Designing a minibinder against a bacterial alkylhydroperoxidase

The target is a bacterial alkylhydroperoxidase. Its binding site is mostly helical, with loop residues from both ends of the chain.

Target sequence: MSPNIYKTIVKYDAQIYSETTLNKELIELVKVRISQLNGCAFCIDVHSKHALSLGISERKLLLLNAWKEAPLFTEQEQAALRWAEQVTFIQNLEDKQTQLHELKAHFNDKEIVDLTYLIGLVNVWNRLAISMNYEISR

The starting binder, 88 residues long: SEAEAIAKLRAQAAINLERFLDLLEYLLDNDSVLGDDDDPLLDDFTLQPDMSGMSAKEKEVVIIFNFQMHFYHMVAKWPMRLFKRLSQ

Structure prediction before any mutation:
Amino acid sequence: MSPNIYKTIVKYDAQIYSETTLNKELIELVKVRISQLNGCAFCIDVHSKHALSLGISERKLLLLNAWKEAPLFTEQEQAALRWAEQVTFIQNLEDKQTQLHELKAHFNDKEIVDLTYLIGLVNVWNRLAISMNYEISR
Amino acid sequence: SEAEAIAKLRAQAAINLERFLDLLEYLLDNDSVLGDDDDPLLDDFTLQPDMSGMSAKEKEVVIIFNFQMHFYHMVAKWPMRLFKRLSQ
């Protein structure tokens, strides 16, 4: 793998954080959720530790797998988590207009694009970590 | 101002990230690998300001960037290890 490709992916990831107005706790919830959906142990471990350090409760992280049923997620968080699942399983996406309309109730247009790019990038990291057998720290 | 402080932190973060990426390129060009997760070299690339007196937004920039550097350091090992094995 070319070092320049790795540097480009890292710069893409870093630039989302520097340019976005998305809430940073929301970003970490989305990262953990996508990592759960893809079954990436390395990614769940790293992102859940970061989420805890940002002040997200352990209870909220444990219930994230059932976010639709749990009363711990704001309407904005629910919209982002729904979108994260839909983009991750893009082959199942139906009624894009309704889903984008729901997002516009909670995010401006730039934030919707940022969130979608974030979701795409987390899926890239999950696939790399799984396919290349990244190990969790002991 | 808070905005000026955030801009300075992000500028320093960008410099530190570039230095880290240059180190990775050097190591790959010399068939070397990063050390373990506790490698002191990571401290050369994180932001380590005096956090007392910072606003919540300024602290968030530092904390998030240092999480990103930890993540990039952790994930860099795998491309380097695979790349080295395939090159042999």

Binder helix 1 lies against target Tyr6, Lys7, Val10 and Lys11, while helix 3 reaches from target Lys24 and Leu54 past Phe42 and Trp125 to the loop around Tyr134. All structures and effects on binding here are computed predictions, not laboratory measurements. Each step mutates the parent sequence, meaning the best binder so far.

Binder Leu28 only grazes target Pro3. Would you expect Leu28Met to destabilise the complex?

Result: No, predicted stability stays about the same. Methionine lies against target Met1 and Pro3, but the added contact brings no clear benefit, and the parent sequence stands.

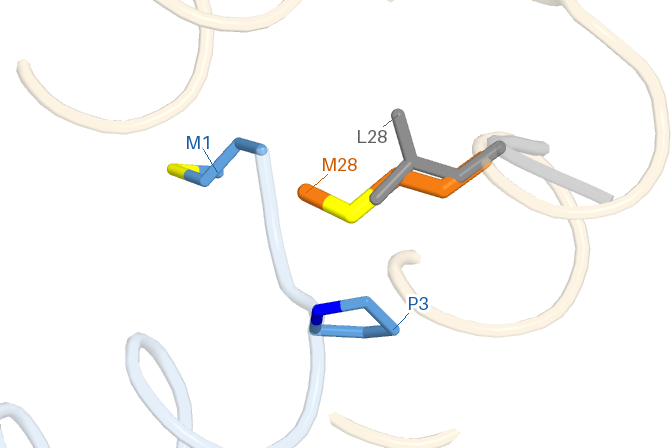
Leu28Met beside target Met1 and Pro3, with the old side chain gray, the new one orange and target residues blue. Dashes in these pictures mark polar contacts in a single prediction; the discussion ignores those that don't recur across predictions.

Binder Phe83, late in helix 3, rests on target Met1. If you tried Phe83Asn, what outcome would you anticipate?

Result: Essentially no predicted change. Asparagine hardly reaches Met1, suggesting that this contact contributes little. Phenylalanine stays.

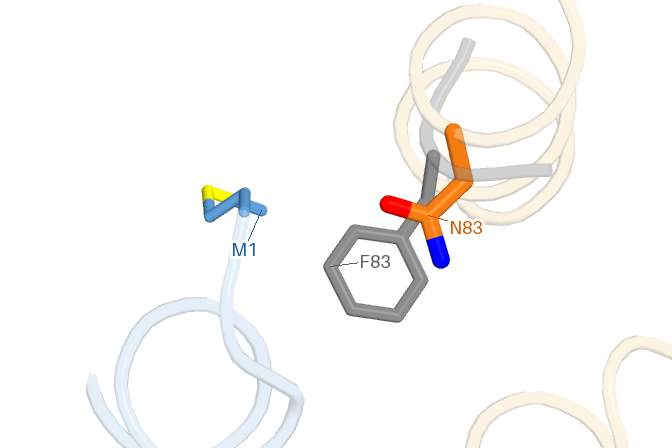
Phe83Asn beside target Met1.

Nearby, binder Leu82 sits against target Met132. How does Leu82Ala change binding?

Result: It leaves modelled binding about as is. Alanine makes no lasting target contact, so the leucine seems dispensable, though the parent sequence retains it.

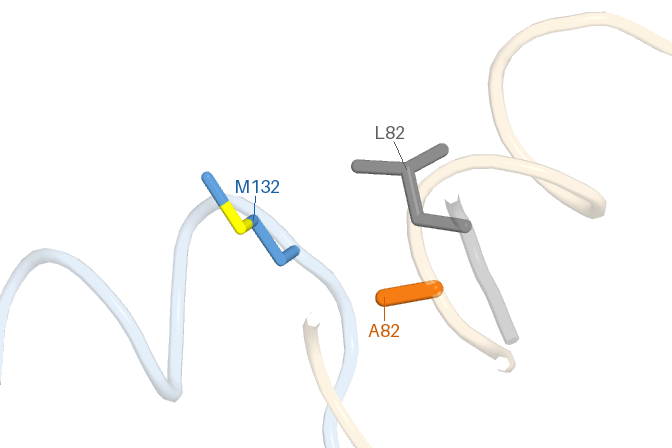
Leu82Ala with target Met132.

Binder Asp37, in helix 2, has no persistent contact with the target. What's the effect of Asp37Ser on binding?

Result: Neutral, by prediction. Serine also stays clear of the target, which probably explains the indifference. The mutation is not kept.

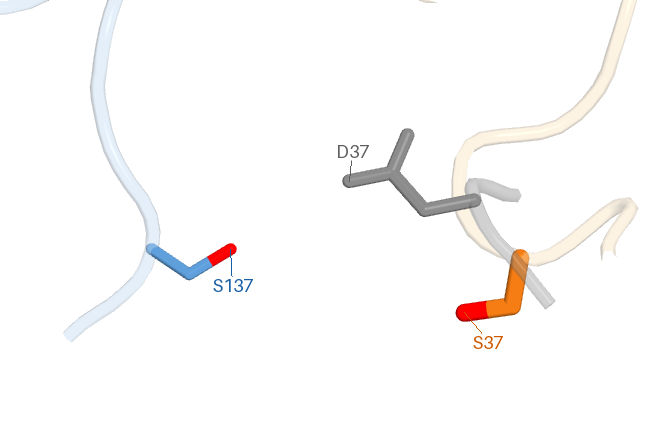
Asp37Ser with target Ser137.

Binder Leu24, in helix 1, leans on target Tyr6. Would you expect Leu24Met to destabilise the complex?

Result: No, the complex is predicted to be stabilised. Methionine still meets Tyr6, and binder Leu28 now joins it there, though some contacts elsewhere fade. A flexible, unbranched chain may fit the aromatic ring better. Leu24Met enters the parent sequence.

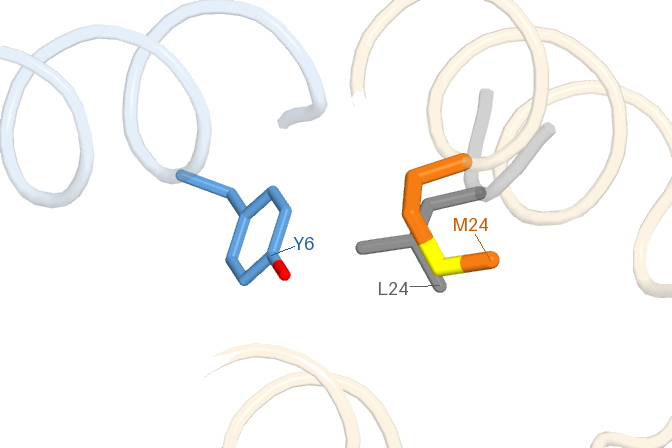
Leu24Met beside target Tyr6.

Binder Phe20, one turn away, just brushes target Tyr6. What would you anticipate from Phe20Trp?

Result: Essentially no change in computed binding. Tryptophan forms a hydrogen bond with Tyr6, perhaps only repaying the cost of displacing water. The parent sequence is unchanged.

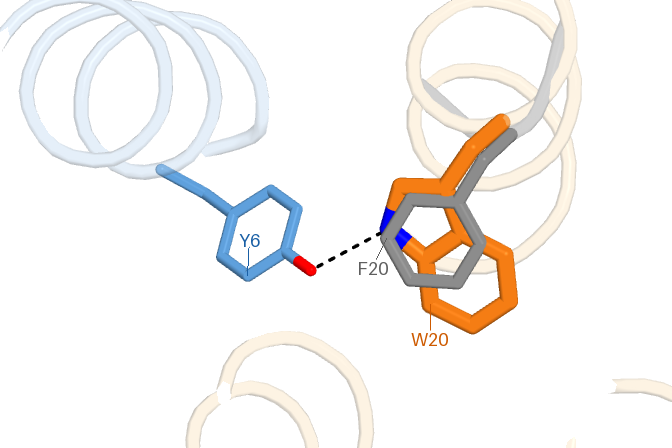
Phe20Trp beside target Tyr6.

Binder Leu28 now touches target Pro3 and Tyr6, while Phe67 in helix 3 covers target Val46, His47 and His50. How does Leu28Met + Phe67Asn change binding?

Result: It boosts predicted binding, and both mutations are carried forward. Met28 keeps the same partners. Asn67 lies against target His50 and hydrogen-bonds to target Ser53, while binder His70 and Asp37 gain hydrogen bonds to target His50 and Ser137, respectively. Leu28Met alone was neutral earlier, hinting that this polar patch suits asparagine, but that was in a different parent sequence, so the credit remains shared.

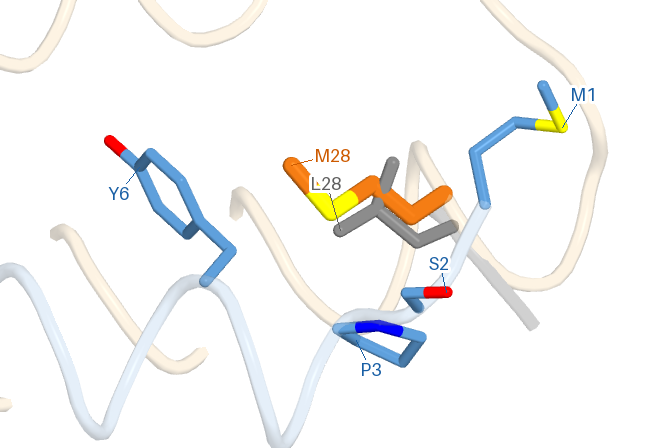
Leu28Met with target Met1, Ser2, Pro3 and Tyr6.

Binder Leu17 skims target Val10 and Ala14, and Asp37 bonds to target Ser137. Binder Tyr72 nestles against target Val10 and Asp13, hydrogen-bonding to Asp13 and the backbone of Ala14. What's the effect of Leu17Trp + Asp37Thr + Tyr72Thr?

Result: Negative, by prediction, so the set is dropped. Trp17 contacts target Val10 and Ala14 more fully, but Thr37 loses its partner. Thr72 retains only target Val10 and a bond from its own backbone to target Tyr6. Losing tyrosine's long polar reach is a plausible cause, though it is not isolated.

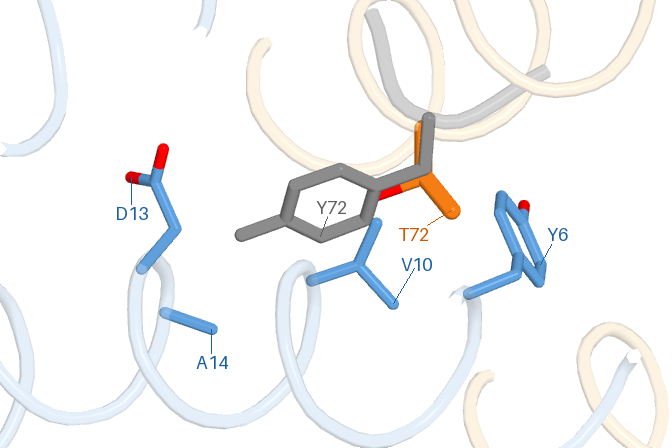
Tyr72Thr with target Tyr6, Val10, Asp13 and Ala14.

Binder Asp31 sits in a loop without a regular target partner, whereas Val75 tucks against target Phe42, Trp125 and Tyr134. Would you expect Asp31Trp + Val75Lys to destabilise the complex?

Result: Yes, the predicted loss is large, and neither mutation is kept. Trp31 finds no partner either. Lys75 keeps the aromatic neighbours and hydrogen-bonds to the backbone of target Trp125. Burying a charge among those rings probably costs more than the bond returns, although the loop mutation may also contribute.

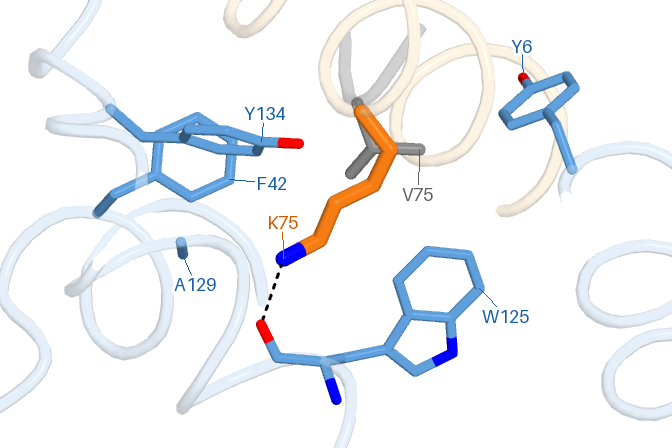
Val75Lys with target Tyr6, Phe42, Trp125, Ala129 and Tyr134.

Binder Trp78, in helix 3, lies across target Tyr134 and Glu135. If you tried Trp78Asn, what would you anticipate?

Result: Essentially no predicted change, so tryptophan stays. Asparagine still touches Tyr134 and hydrogen-bonds to the backbone of Glu135, which may compensate for the missing ring.

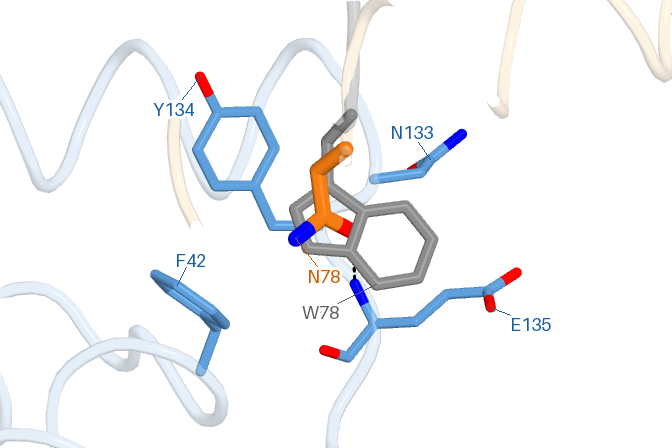
Trp78Asn with target Phe42, Asn133, Tyr134 and Glu135.

Binder His73 scarcely reaches target Tyr6, Val75 occupies the aromatic patch, and Trp78 rests on target Tyr134 and Glu135. How does His73Phe + Val75Thr + Trp78Gln change binding?

Result: It leaves computed binding about as is, and the parent sequence stands. Phe73 makes no lasting contact. Thr75, similar in shape to valine, keeps the aromatic neighbours and hydrogen-bonds to target Tyr6. Gln78 meets target Phe42 and Tyr134 and bonds to the Glu135 backbone. The individual effects could be small or could cancel.

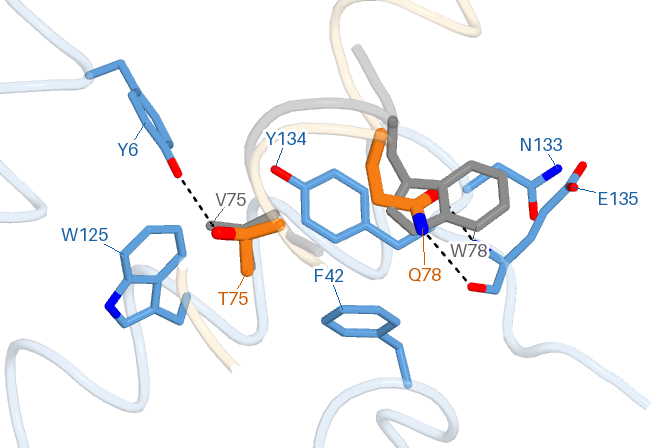
Val75Thr + Trp78Gln with target Tyr6, Phe42, Trp125, Asn133, Tyr134 and Glu135.

Binder Trp78 therefore still covers target Tyr134 and Glu135. What's the effect of Trp78Ala?

Result: Neutral in the prediction, and it is not adopted. Even alanine touches Tyr134, suggesting that tryptophan's bulk offers little net benefit.

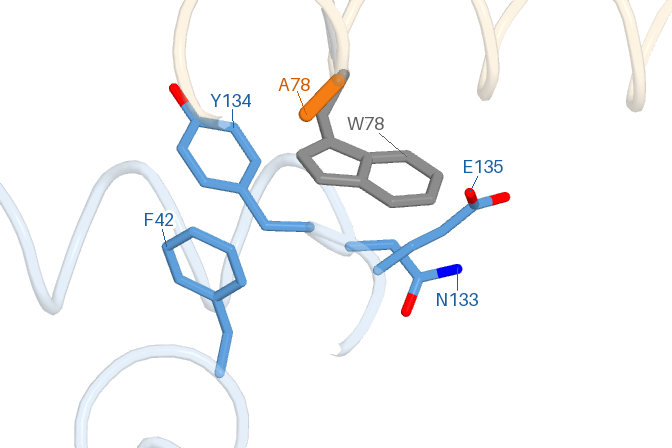
Trp78Ala with target Phe42, Asn133, Tyr134 and Glu135.

Binder Met28 contacts target Pro3 and Tyr6, Phe71 presses on target Val46, His47 and Trp125, and Trp78 meets target Tyr134 and Glu135. Would you expect Met28Trp + Phe71Val + Trp78Asp to destabilise the complex?

Result: Yes, the modelled complex is destabilised, and the set is discarded. Trp28 trades target Tyr6 for Ser2, Val71 only grazes the target, and Asp78 retains just target Tyr134. Lost hydrophobic packing may be responsible, as may a negative charge near target Glu135; this step cannot separate them.

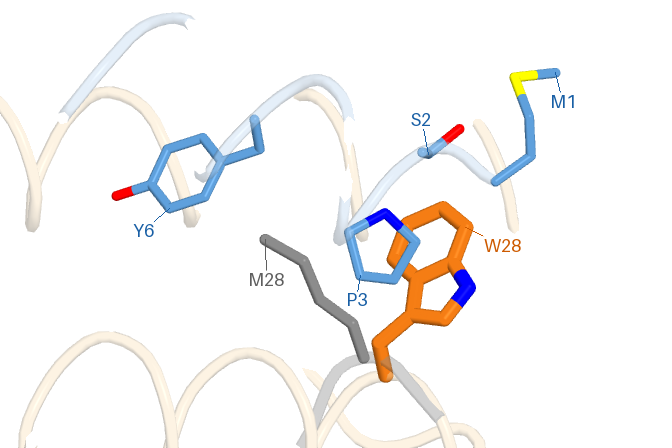
Met28Trp with target Met1, Ser2, Pro3 and Tyr6.

With binder Trp78 still on target Tyr134 and Glu135, what would you anticipate from Trp78Gln alone?

Result: A predicted improvement, which joins the parent sequence. Glutamine touches Tyr134 and hydrogen-bonds to the Glu135 backbone, while binder Arg85 gains a bond to the backbone of target Asn133. Asparagine made the same direct contacts without benefit, so glutamine's extra length may allow better geometry along this loop. Its earlier companions, His73Phe + Val75Thr, apparently masked the gain.

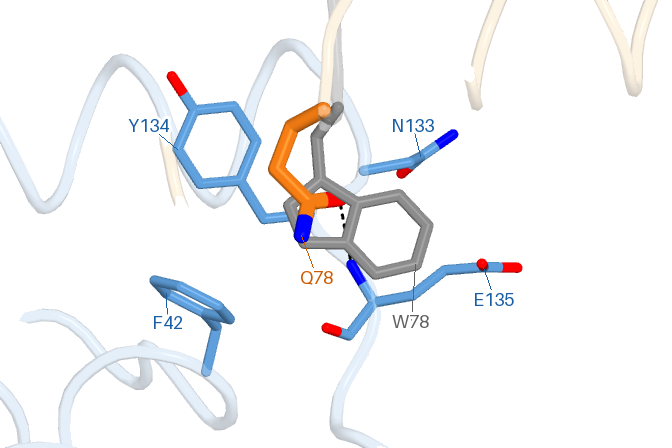
Trp78Gln with target Phe42, Asn133, Tyr134 and Glu135.

Binder Ser32, in a loop, has no settled target contact, Pro79 brushes target Met1, and Leu82 rests on target Met132. How does Ser32Ile + Pro79Ile + Leu82Ala change binding?

Result: It boosts predicted binding, and all three are kept. Ile32 just reaches target Met1, Ala82 touches target Met132, and Ile79 settles on target Tyr6, as does binder Val75. Replacing proline may also steady helix 3. Leu82Ala alone was neutral earlier, making position 79 a plausible but unproven source of the gain.

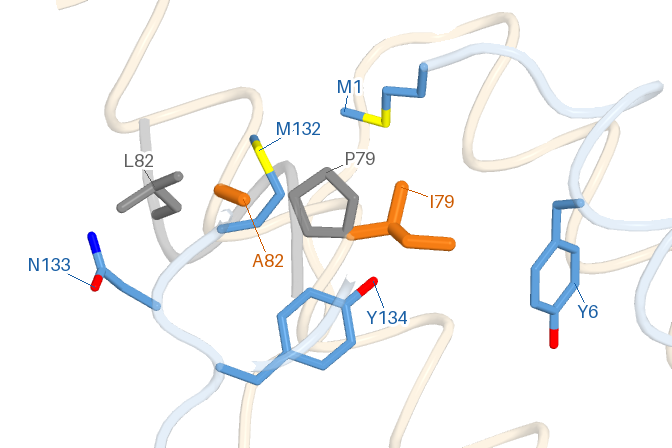
Pro79Ile + Leu82Ala with target Met1, Tyr6, Met132, Asn133 and Tyr134.

Binder Phe83 still lies against target Met1. What's the effect of Phe83Val?

Result: Neutral, as computed, so phenylalanine remains. Valine preserves the contact, and together with the asparagine result this suggests a tolerant position.

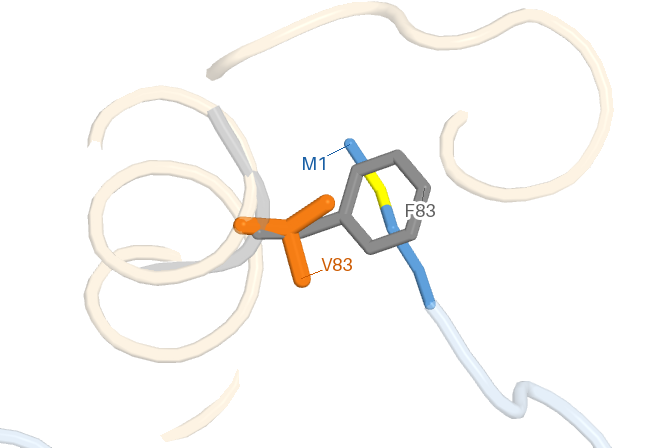
Phe83Val beside target Met1.

The best design in the series carries Leu24Met + Leu28Met + Ser32Ile + Phe67Asn + Trp78Gln + Pro79Ile + Leu82Ala. It is predicted to bind far better than the start, and its interface is modelled with confidence.

Its sequence: SEAEAIAKLRAQAAINLERFLDLMEYLMDNDIVLGDDDDPLLDDFTLQPDMSGMSAKEKEVVIIFNNQMHFYHMVAKQIMRAFKRLSQ

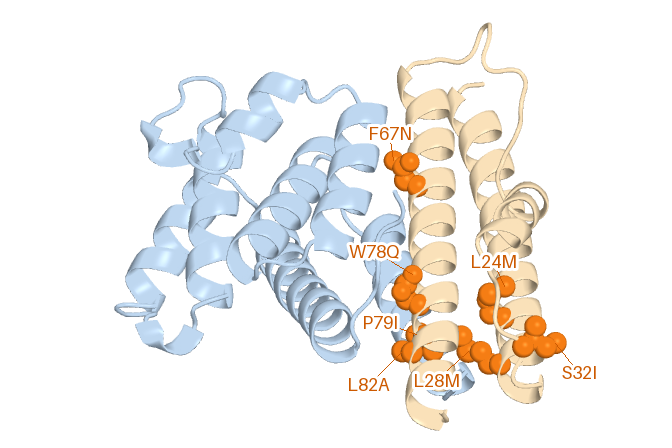
The whole final complex, with the target pale blue, the binder pale orange and side chains that differ from the start as orange spheres.

Against this target, the predictions favour hydrophobic side chains gathered around target Tyr6, here binder Met24, Met28, Val75 and Ile79. Alongside them, binder Glu18 and Glu25 form salt bridges with target Lys11 and Lys7, although neither was varied. In helix 3, they favour keeping aromatic Phe71 against target Val46, His47 and Trp125, and Tyr72 within hydrogen-bonding reach of target Asp13. Neutral polar residues appear to suit the flanks: binder Asn67 by target His50 and Ser53, and Gln78 at the backbone of target Glu135. Only Met24 and Gln78 show predicted gains as single mutations.

Binder positions 82 and 83 tolerate smaller side chains, and an extra hydrogen bond does not guarantee better predicted binding. Judging from combined mutations, the changes to avoid are shrinking the aromatics at binder positions 71 and 72 and, above all, placing a charge at position 75 among the target's aromatic rings.